The target was an acyl carrier protein from Lachnospiraceae, a member of the family that carries growing acyl chains between enzymes. Its site was a mostly helical surface, with exposed hydrophobic side chains bordered by polar and acidic ones.

Target sequence: MCNLEKYDEIFVDVFSIEEKNLNENIVRGAVKDWDSLGHVKLITTIEDVFNIMFDTEDILEFDSYDKGKEILKKYNITV

Starting minibinder, 76 residues: SVVAEYDSREEDDDVIFSALAVIKFDPNTGLYRVYLIRVIFDKHTGLAEEDLKVFDIGVDSEDDLPTMAELLEGFN

Structure prediction before any mutation:
């Protein structure tokens, strides 16, 4: 699977949302299951799938689908 | 990789206290990273407050990892 497919599958699995709905509107506060538990599950799953460890600041700044793509560039992962 | 997950739940007449700790070993630093979540749900208002702390700890092995109670005390 390519990086984008892996990234999208994580969001689908963690938040139980449809892949076709993954866009700029997927932000914390607008996603029902994106509370702190969902956030930790999202972050740790991304770290495991891409074999990285986010800096603590990046974990806190990761507040949307689009922001997550931007943050992953710091770790040389293009999605 | 996640090496430990702890949870706790306590409830009285007014609130529900929930906590979750996820601990991962970071092979690059040799430290254990803790993702600690606390949630307080107010039964009277129906509102919740939550807090997430992310921090690293240095222990010699998984056998020396703190318990949930120790993590919650350190959160104060």
């Amino acid at each position: 699977m390519c990086n984008l497919e892996k990234y999208d599958e994580i969001f689908v699995d963690v938040f139980s949302i449809e892949e076709k709905n993954l866009n700029e509107n997927i932000v914390r506060g607008a996603v029902k299951d994106w509370d702190s538990l969902g956030h930790v599950k999202l972050i740790t799953t991304i770290e495991d799938v891409f074999n990285i460890m986010f800096d603590t600041e990046d974990i806190l700044e990761f507040d949307s689908y689009d922001k997550g793509k931007e943050i992953l560039k710091k770790y040389n992962i293009t999605v | 990789s996640v090496v430990a997950e702890y949870d706790s739940r306590e409830e009285d007449d007014d609130v529900i206290f929930s906590a979750l700790a996820v601990i991962k070993f970071d092979p690059n630093t040799g430290l254990y990273r803790v993702y600690l979540i606390r949630v307080i749900f107010d039964k009277h208002t129906g509102l919740a407050e939550e807090d997430l702390k992310v921090f690293d700890i240095g222990v010699d092995s998984e056998d020396d990892l703190p318990t949930m109670a120790e993590l919650l005390e350190g959160f104060n």

All structures and binding changes described here were computed from predicted interfaces, and none was measured.

The binder presented a β-sheet to the target. On strand 2, its L20 and V22 lay against target L37 and V40, while its K24 paired with target E47 and D48. Strand 3 contributed R33, Y35 and I37, and strand 4 contributed E50, L52 and V54. Each trial made substitutions in the template, meaning the best binder up to that point, and was compared with it.

## Trial 1: L20M and R33I

With L20M and R33I, the predicted interaction was badly undermined. M20 kept the leucine's contact with target L37, but I33 only grazed target M53 and could not replace the arginine's hydrogen bond to the target F54 backbone. Binder K24 also lost its salt bridge to target D48, and binder Y35 its hydrogen bond to target E47, suggesting a wider disturbance of this polar network.

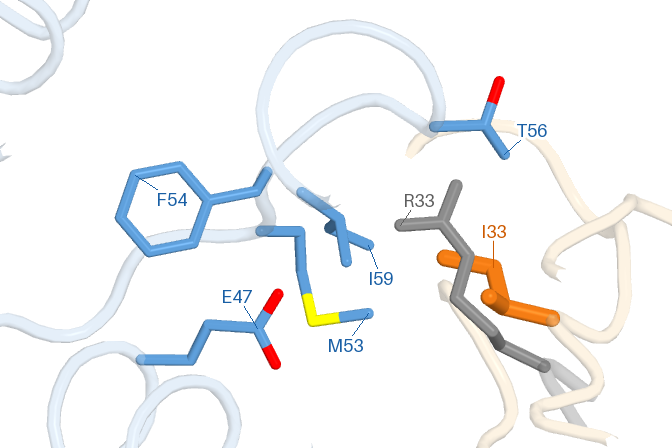
R33I near target E47, M53 and F54, with the old side chain gray, the new one orange and target residues blue. Here and below, any dashes link polar atoms that lie close in one sampled model; only those that persist from model to model count as bonds in the text.

## Trial 2: K24Y and R33M

Our calculations indicated that K24Y with R33M strongly disfavored complex formation. The binder could not be placed reliably. Both substitutions removed positive charge near target E47 and D48, and methionine has no donor to offer the target F54 backbone, so either could have contributed.

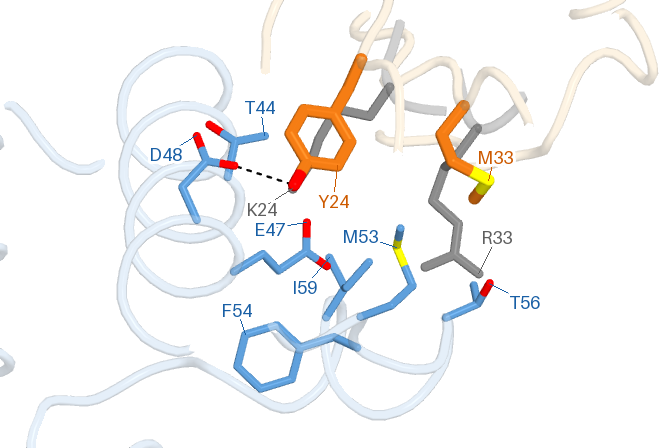
K24Y and R33M beside target E47, D48, M53 and F54.

## Trial 3: Y35M and L52I

The variant carrying Y35M and L52I had a predicted affinity similar to the template's and was not kept. M35 gave up the tyrosine's hydrogen bond to target E47 but packed against target V40 and I59, while I52 largely lost contact with that valine. Binder R33 gained a salt bridge to target E47, which may have compensated.

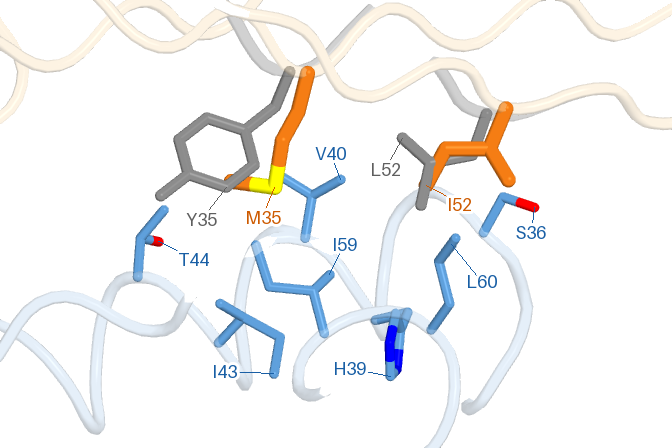
Y35M and L52I with target V40, T44, I59 and L60.

## Trial 4: K24R and I37R

For K24R and I37R, the model expected binding to fall sharply, and it found no convincing arrangement. Binder I37 had sat against target S36, L37 and V40, probably a poor place for a long, charged side chain. K24R preserved charge but changed the group facing the target's acids.

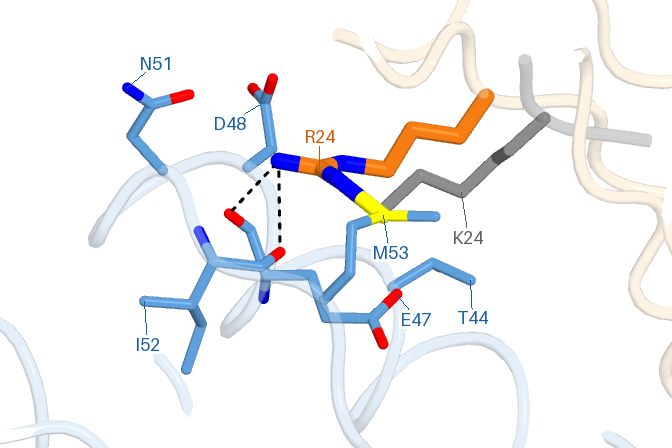
K24R near target T44, E47, D48 and M53.

## Trial 5: I37Q and E50K

Owing to I37Q and E50K, the modelled interaction was greatly weakened, and the binder's position became uncertain. Glutamine would have brought an amide against hydrophobic target L37 and V40. Lysine replaced a carboxylate that had accepted hydrogen bonds from target S36, a role it cannot fill.

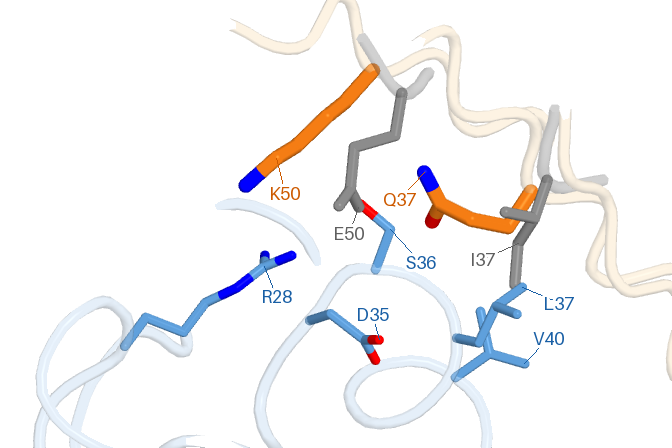
I37Q and E50K beside target S36, L37 and V40.

## Trial 6: K24Y and V54N

Our calculations indicated that K24Y with V54N heavily disfavored association. No dependable structure emerged. Tyrosine could not have maintained the salt bridges to target E47 and D48, and asparagine was probably a poor substitute for valine against target T56 and I59.

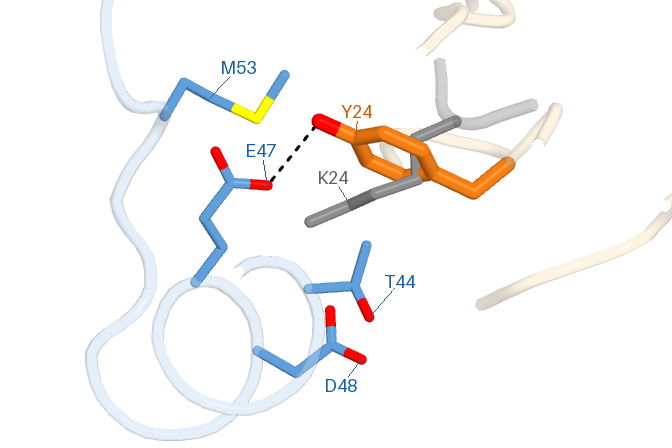
K24Y with target T44, E47, D48 and M53.

## Trial 7: E50S and L52Y

The variant with E50S and L52Y had higher predicted affinity and became the template. Where the leucine had reached only target V40, Y52 spread across target S36, H39, V40 and L60. The small S50 still hydrogen-bonded to target S36. The ring's broader coverage plausibly outweighed the packing lost by binder V22 and K24, although neither substitution was tested alone.

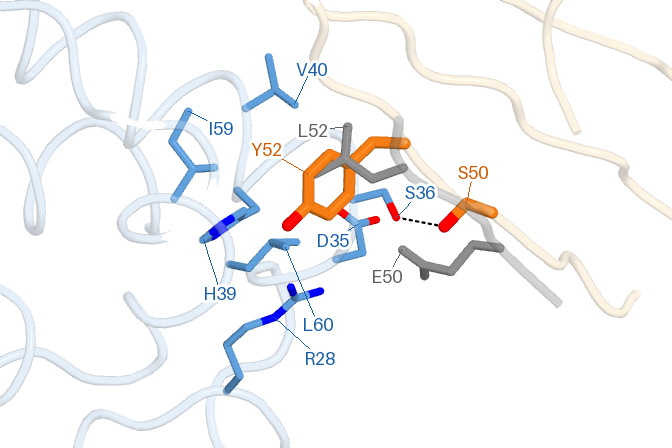
L52Y and E50S among target S36, H39, V40 and L60.

## Trial 8: Y52S and V54A

For Y52S and V54A, binding was expected to drop steeply. S52 fell short of the target surface the ring had covered, and A54 scarcely reached target I59, on which the valine had rested. Shortening both side chains apparently stripped strand 4 of its hydrophobic packing.

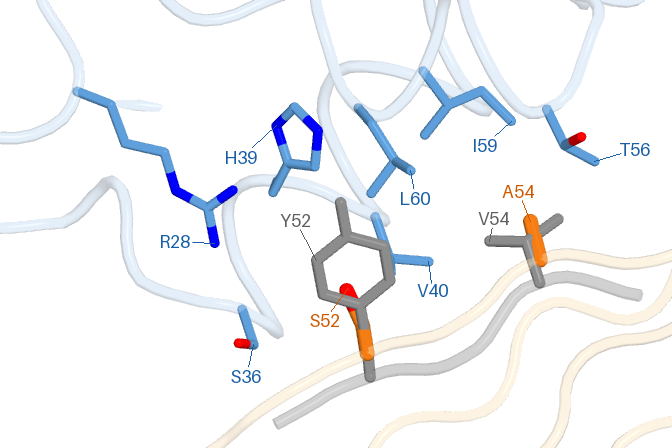
Y52S and V54A near target H39, V40, I59 and L60.

## Trial 9: D26V and Y35N

With D26V and Y35N, the computed interaction was severely undermined, leaving no trustworthy complex. Asparagine was probably too short to reproduce the tyrosine's packing against target V40 and T44 and its hydrogen bond to target E47. The effect of replacing binder D26, which had touched target M53, could not be separated.

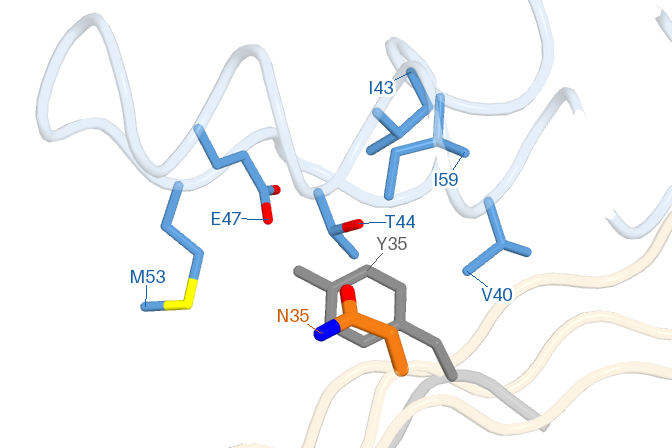
Y35N beside target V40, T44 and E47.

## Trial 10: K24R and S50T

Our calculations indicated that K24R with S50T strongly disfavored the complex. Yet R24 retained the salt bridges to target E47 and D48 and added a hydrogen bond to the target I52 backbone, while T50 still bonded to target S36. These contacts did not explain the loss.

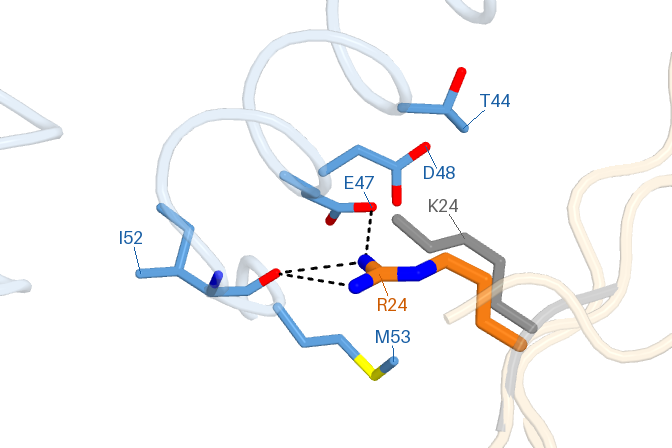
K24R with target E47, D48, I52 and M53.

## Trial 11: K24R and Y35V

The K24R and Y35V variant had much lower predicted affinity and no well-defined binding mode. Valine lacks the reach and the hydroxyl that let binder Y35 span target V40, T44 and E47. That offered a likely explanation, but K24R had also accompanied large losses with the tyrosine intact.

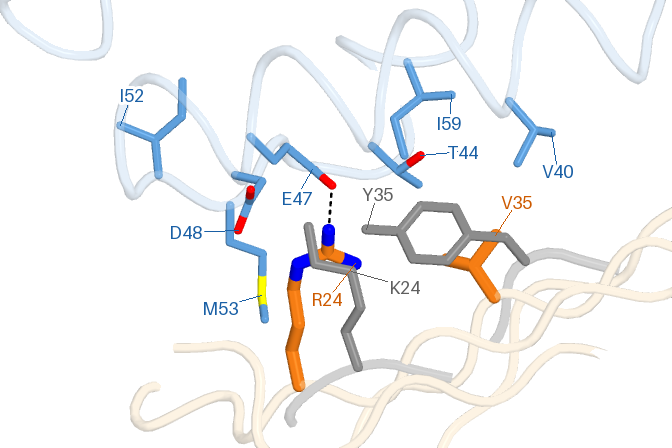
K24R and Y35V near target V40, T44, E47 and D48.

## Trial 12: L20Y and K24H

For L20Y and K24H, the model expected far weaker binding and could not settle on a placement. Histidine, shorter than lysine and mostly neutral, would be a poor partner for target E47 and D48. Binder L20 had only brushed target L37, and whether a tyrosine fitted there remained unclear.

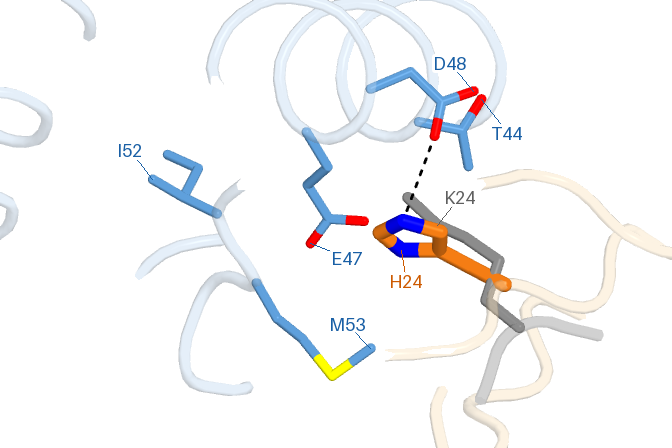
K24H beside target E47, D48 and M53.

## Trial 13: K24Q and I37E

Owing to K24Q and I37E, the predicted interaction was greatly weakened, with no reliable geometry to inspect. Glutamine removed the charge that had paired with target E47 and D48. Glutamate would have put a carboxylate against target L37 and V40, probably at a high cost in desolvation.

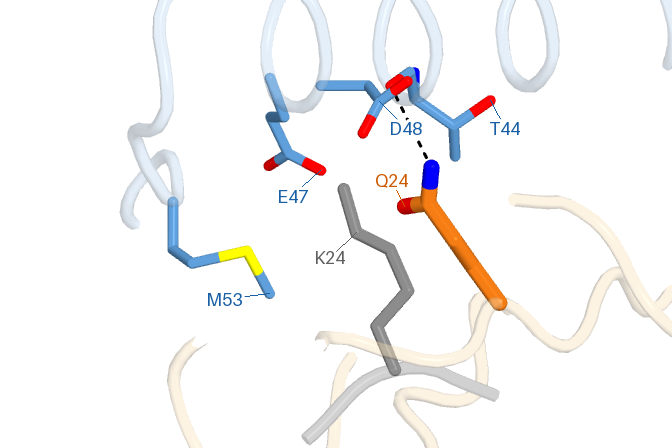
K24Q near target T44, E47, D48 and M53.

## Trial 14: K24R and Y52W

Our calculations indicated that K24R with Y52W made complex formation much less favorable. R24 made the same contacts as in trial 10. W52 stayed against target S36, H39 and L60, exchanging target V40 for I59. That shift did not obviously account for so large a loss, and the arginine again could have been responsible.

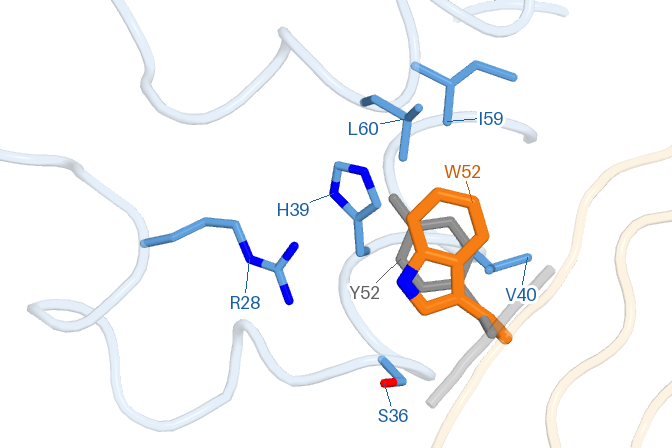
Y52W among target S36, H39, V40, I59 and L60.

## Trial 15: V2R and I37A

The variant with V2R and I37A had much higher predicted affinity and became the template, retaining S50 and Y52. On strand 1, V2 had hardly reached target D48, whereas R2 formed a salt bridge with it and a hydrogen bond to target T44.

Despite its size, A37 still contacted target S36, L37 and V40. Binder L20 gained packing against target V40 and K41, and binder V22 against target T44. The alanine may have let the sheet settle closer while the arginine secured its edge, but their contributions were not isolated.

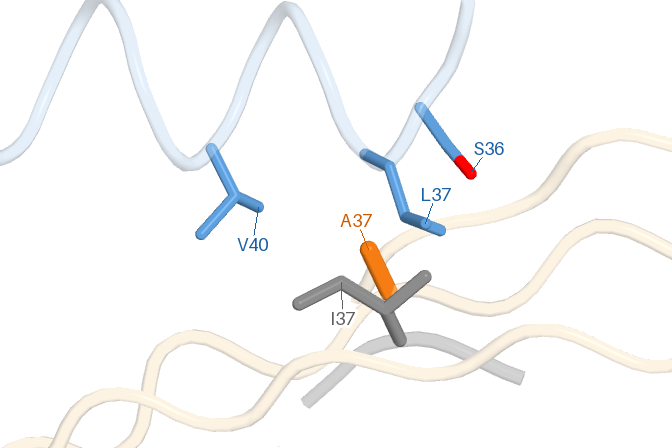
I37A with target S36, L37 and V40.

## Trial 16: A19V and A37Q

For A19V and A37Q, binding was expected to fall sharply, and the complex was poorly defined. Binder A19 had made only glancing contact with target L37, so suspicion fell mainly on the glutamine. As in trial 5, it would have put a sizeable polar group against target L37 and V40.

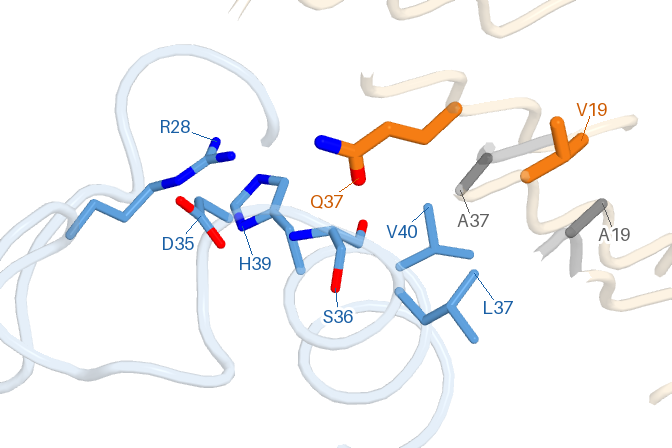
A37Q and A19V near target S36, L37 and V40.

## Trial 17: S50E and Y52L

With S50E and Y52L, which reversed trial 7, the modelled interaction was essentially undisturbed, and the template stood. L52 lost most of the ring's packing. However, E50 kept the hydrogen bonds to target S36 and formed a salt bridge with target R28, while binder L20 and V22 gained contacts with target L37 and V40. The advantage of S50 with Y52 thus seemed to depend on the surrounding interface.

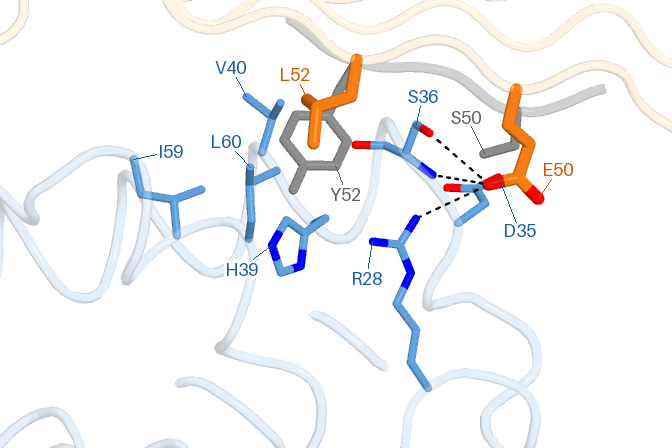
Y52L and S50E beside target R28, S36, H39 and V40.

## Trial 18: V39R and A69D

Our calculations indicated that V39R with A69D was roughly neutral toward complex formation, and neither was kept. R39 made a salt bridge with target D35, which the valine had merely touched, and stayed against target L37. Binder Y52 lost contact with target L60, perhaps offsetting this. Position 69, on the binder's helix, made no persistent target contact before or after.

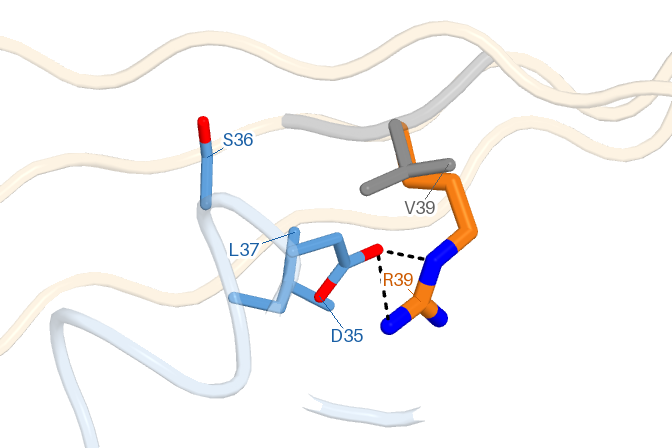
V39R with target D35, S36 and L37.

## Trial 19: R38Y and V39R

For R38Y and V39R, the model expected binding to hold, and the template was retained. R39 again paired with target D35, but the backbone hydrogen bond from binder position 38 to target S36 disappeared, and Y38 only skimmed target L37. Binder S50 gained packing while binder L20 and Y35 lost theirs against target V40, so gains and losses may have cancelled.

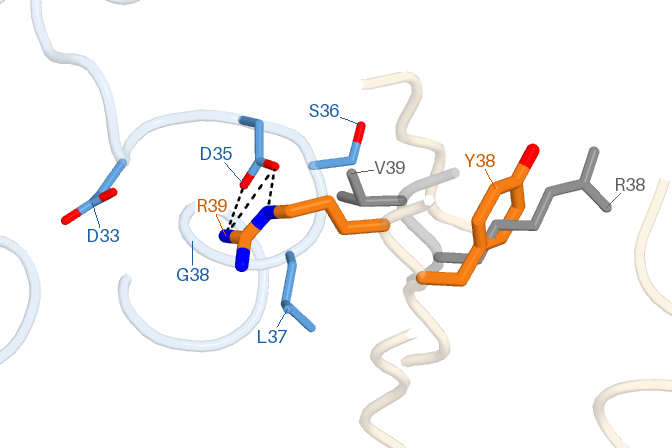
V39R and R38Y near target D35, S36 and L37.

## The resulting design

The best design was that of trial 15, carrying V2R, I37A, E50S and L52Y. It was predicted to bind far better than the starting design, with a confidently modelled interface.

Final sequence: SRVAEYDSREEDDDVIFSALAVIKFDPNTGLYRVYLARVIFDKHTGLAESDYKVFDIGVDSEDDLPTMAELLEGFN

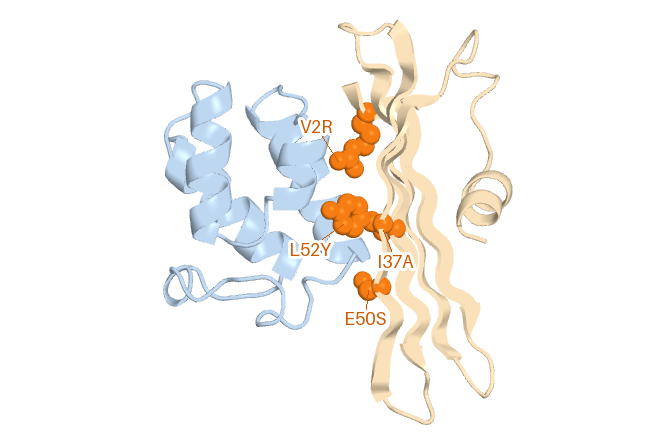
The whole final complex, with the target pale blue, the binder pale orange and the side chains of V2R, I37A, E50S and L52Y as orange spheres.

## What this target wanted from a binder

Because substitutions always came in pairs, preferences at single positions remained inferences. At target E47 and D48, the predictions favored positive charge from binder R2 and K24, supported by binder Y35 bonding to target E47 and binder R33 to the target F54 backbone. Methionine was tolerated at binder position 35 in one pairing.

Over target S36, L37 and V40, they favored a small nonpolar residue at binder position 37, with hydrophobic L20 and V22 alongside. On strand 4, they favored a hydrogen-bonding partner for target S36 at position 50, tyrosine at 52 and valine at 54, although E50 with L52 did about as well once R2 and A37 were present.

The predictions argued against long polar or charged residues at binder position 37, short side chains at 35, and trimming 52 and 54 together. They also disfavored every variant that replaced binder R33 or K24, even when the lysine became arginine and kept its charge.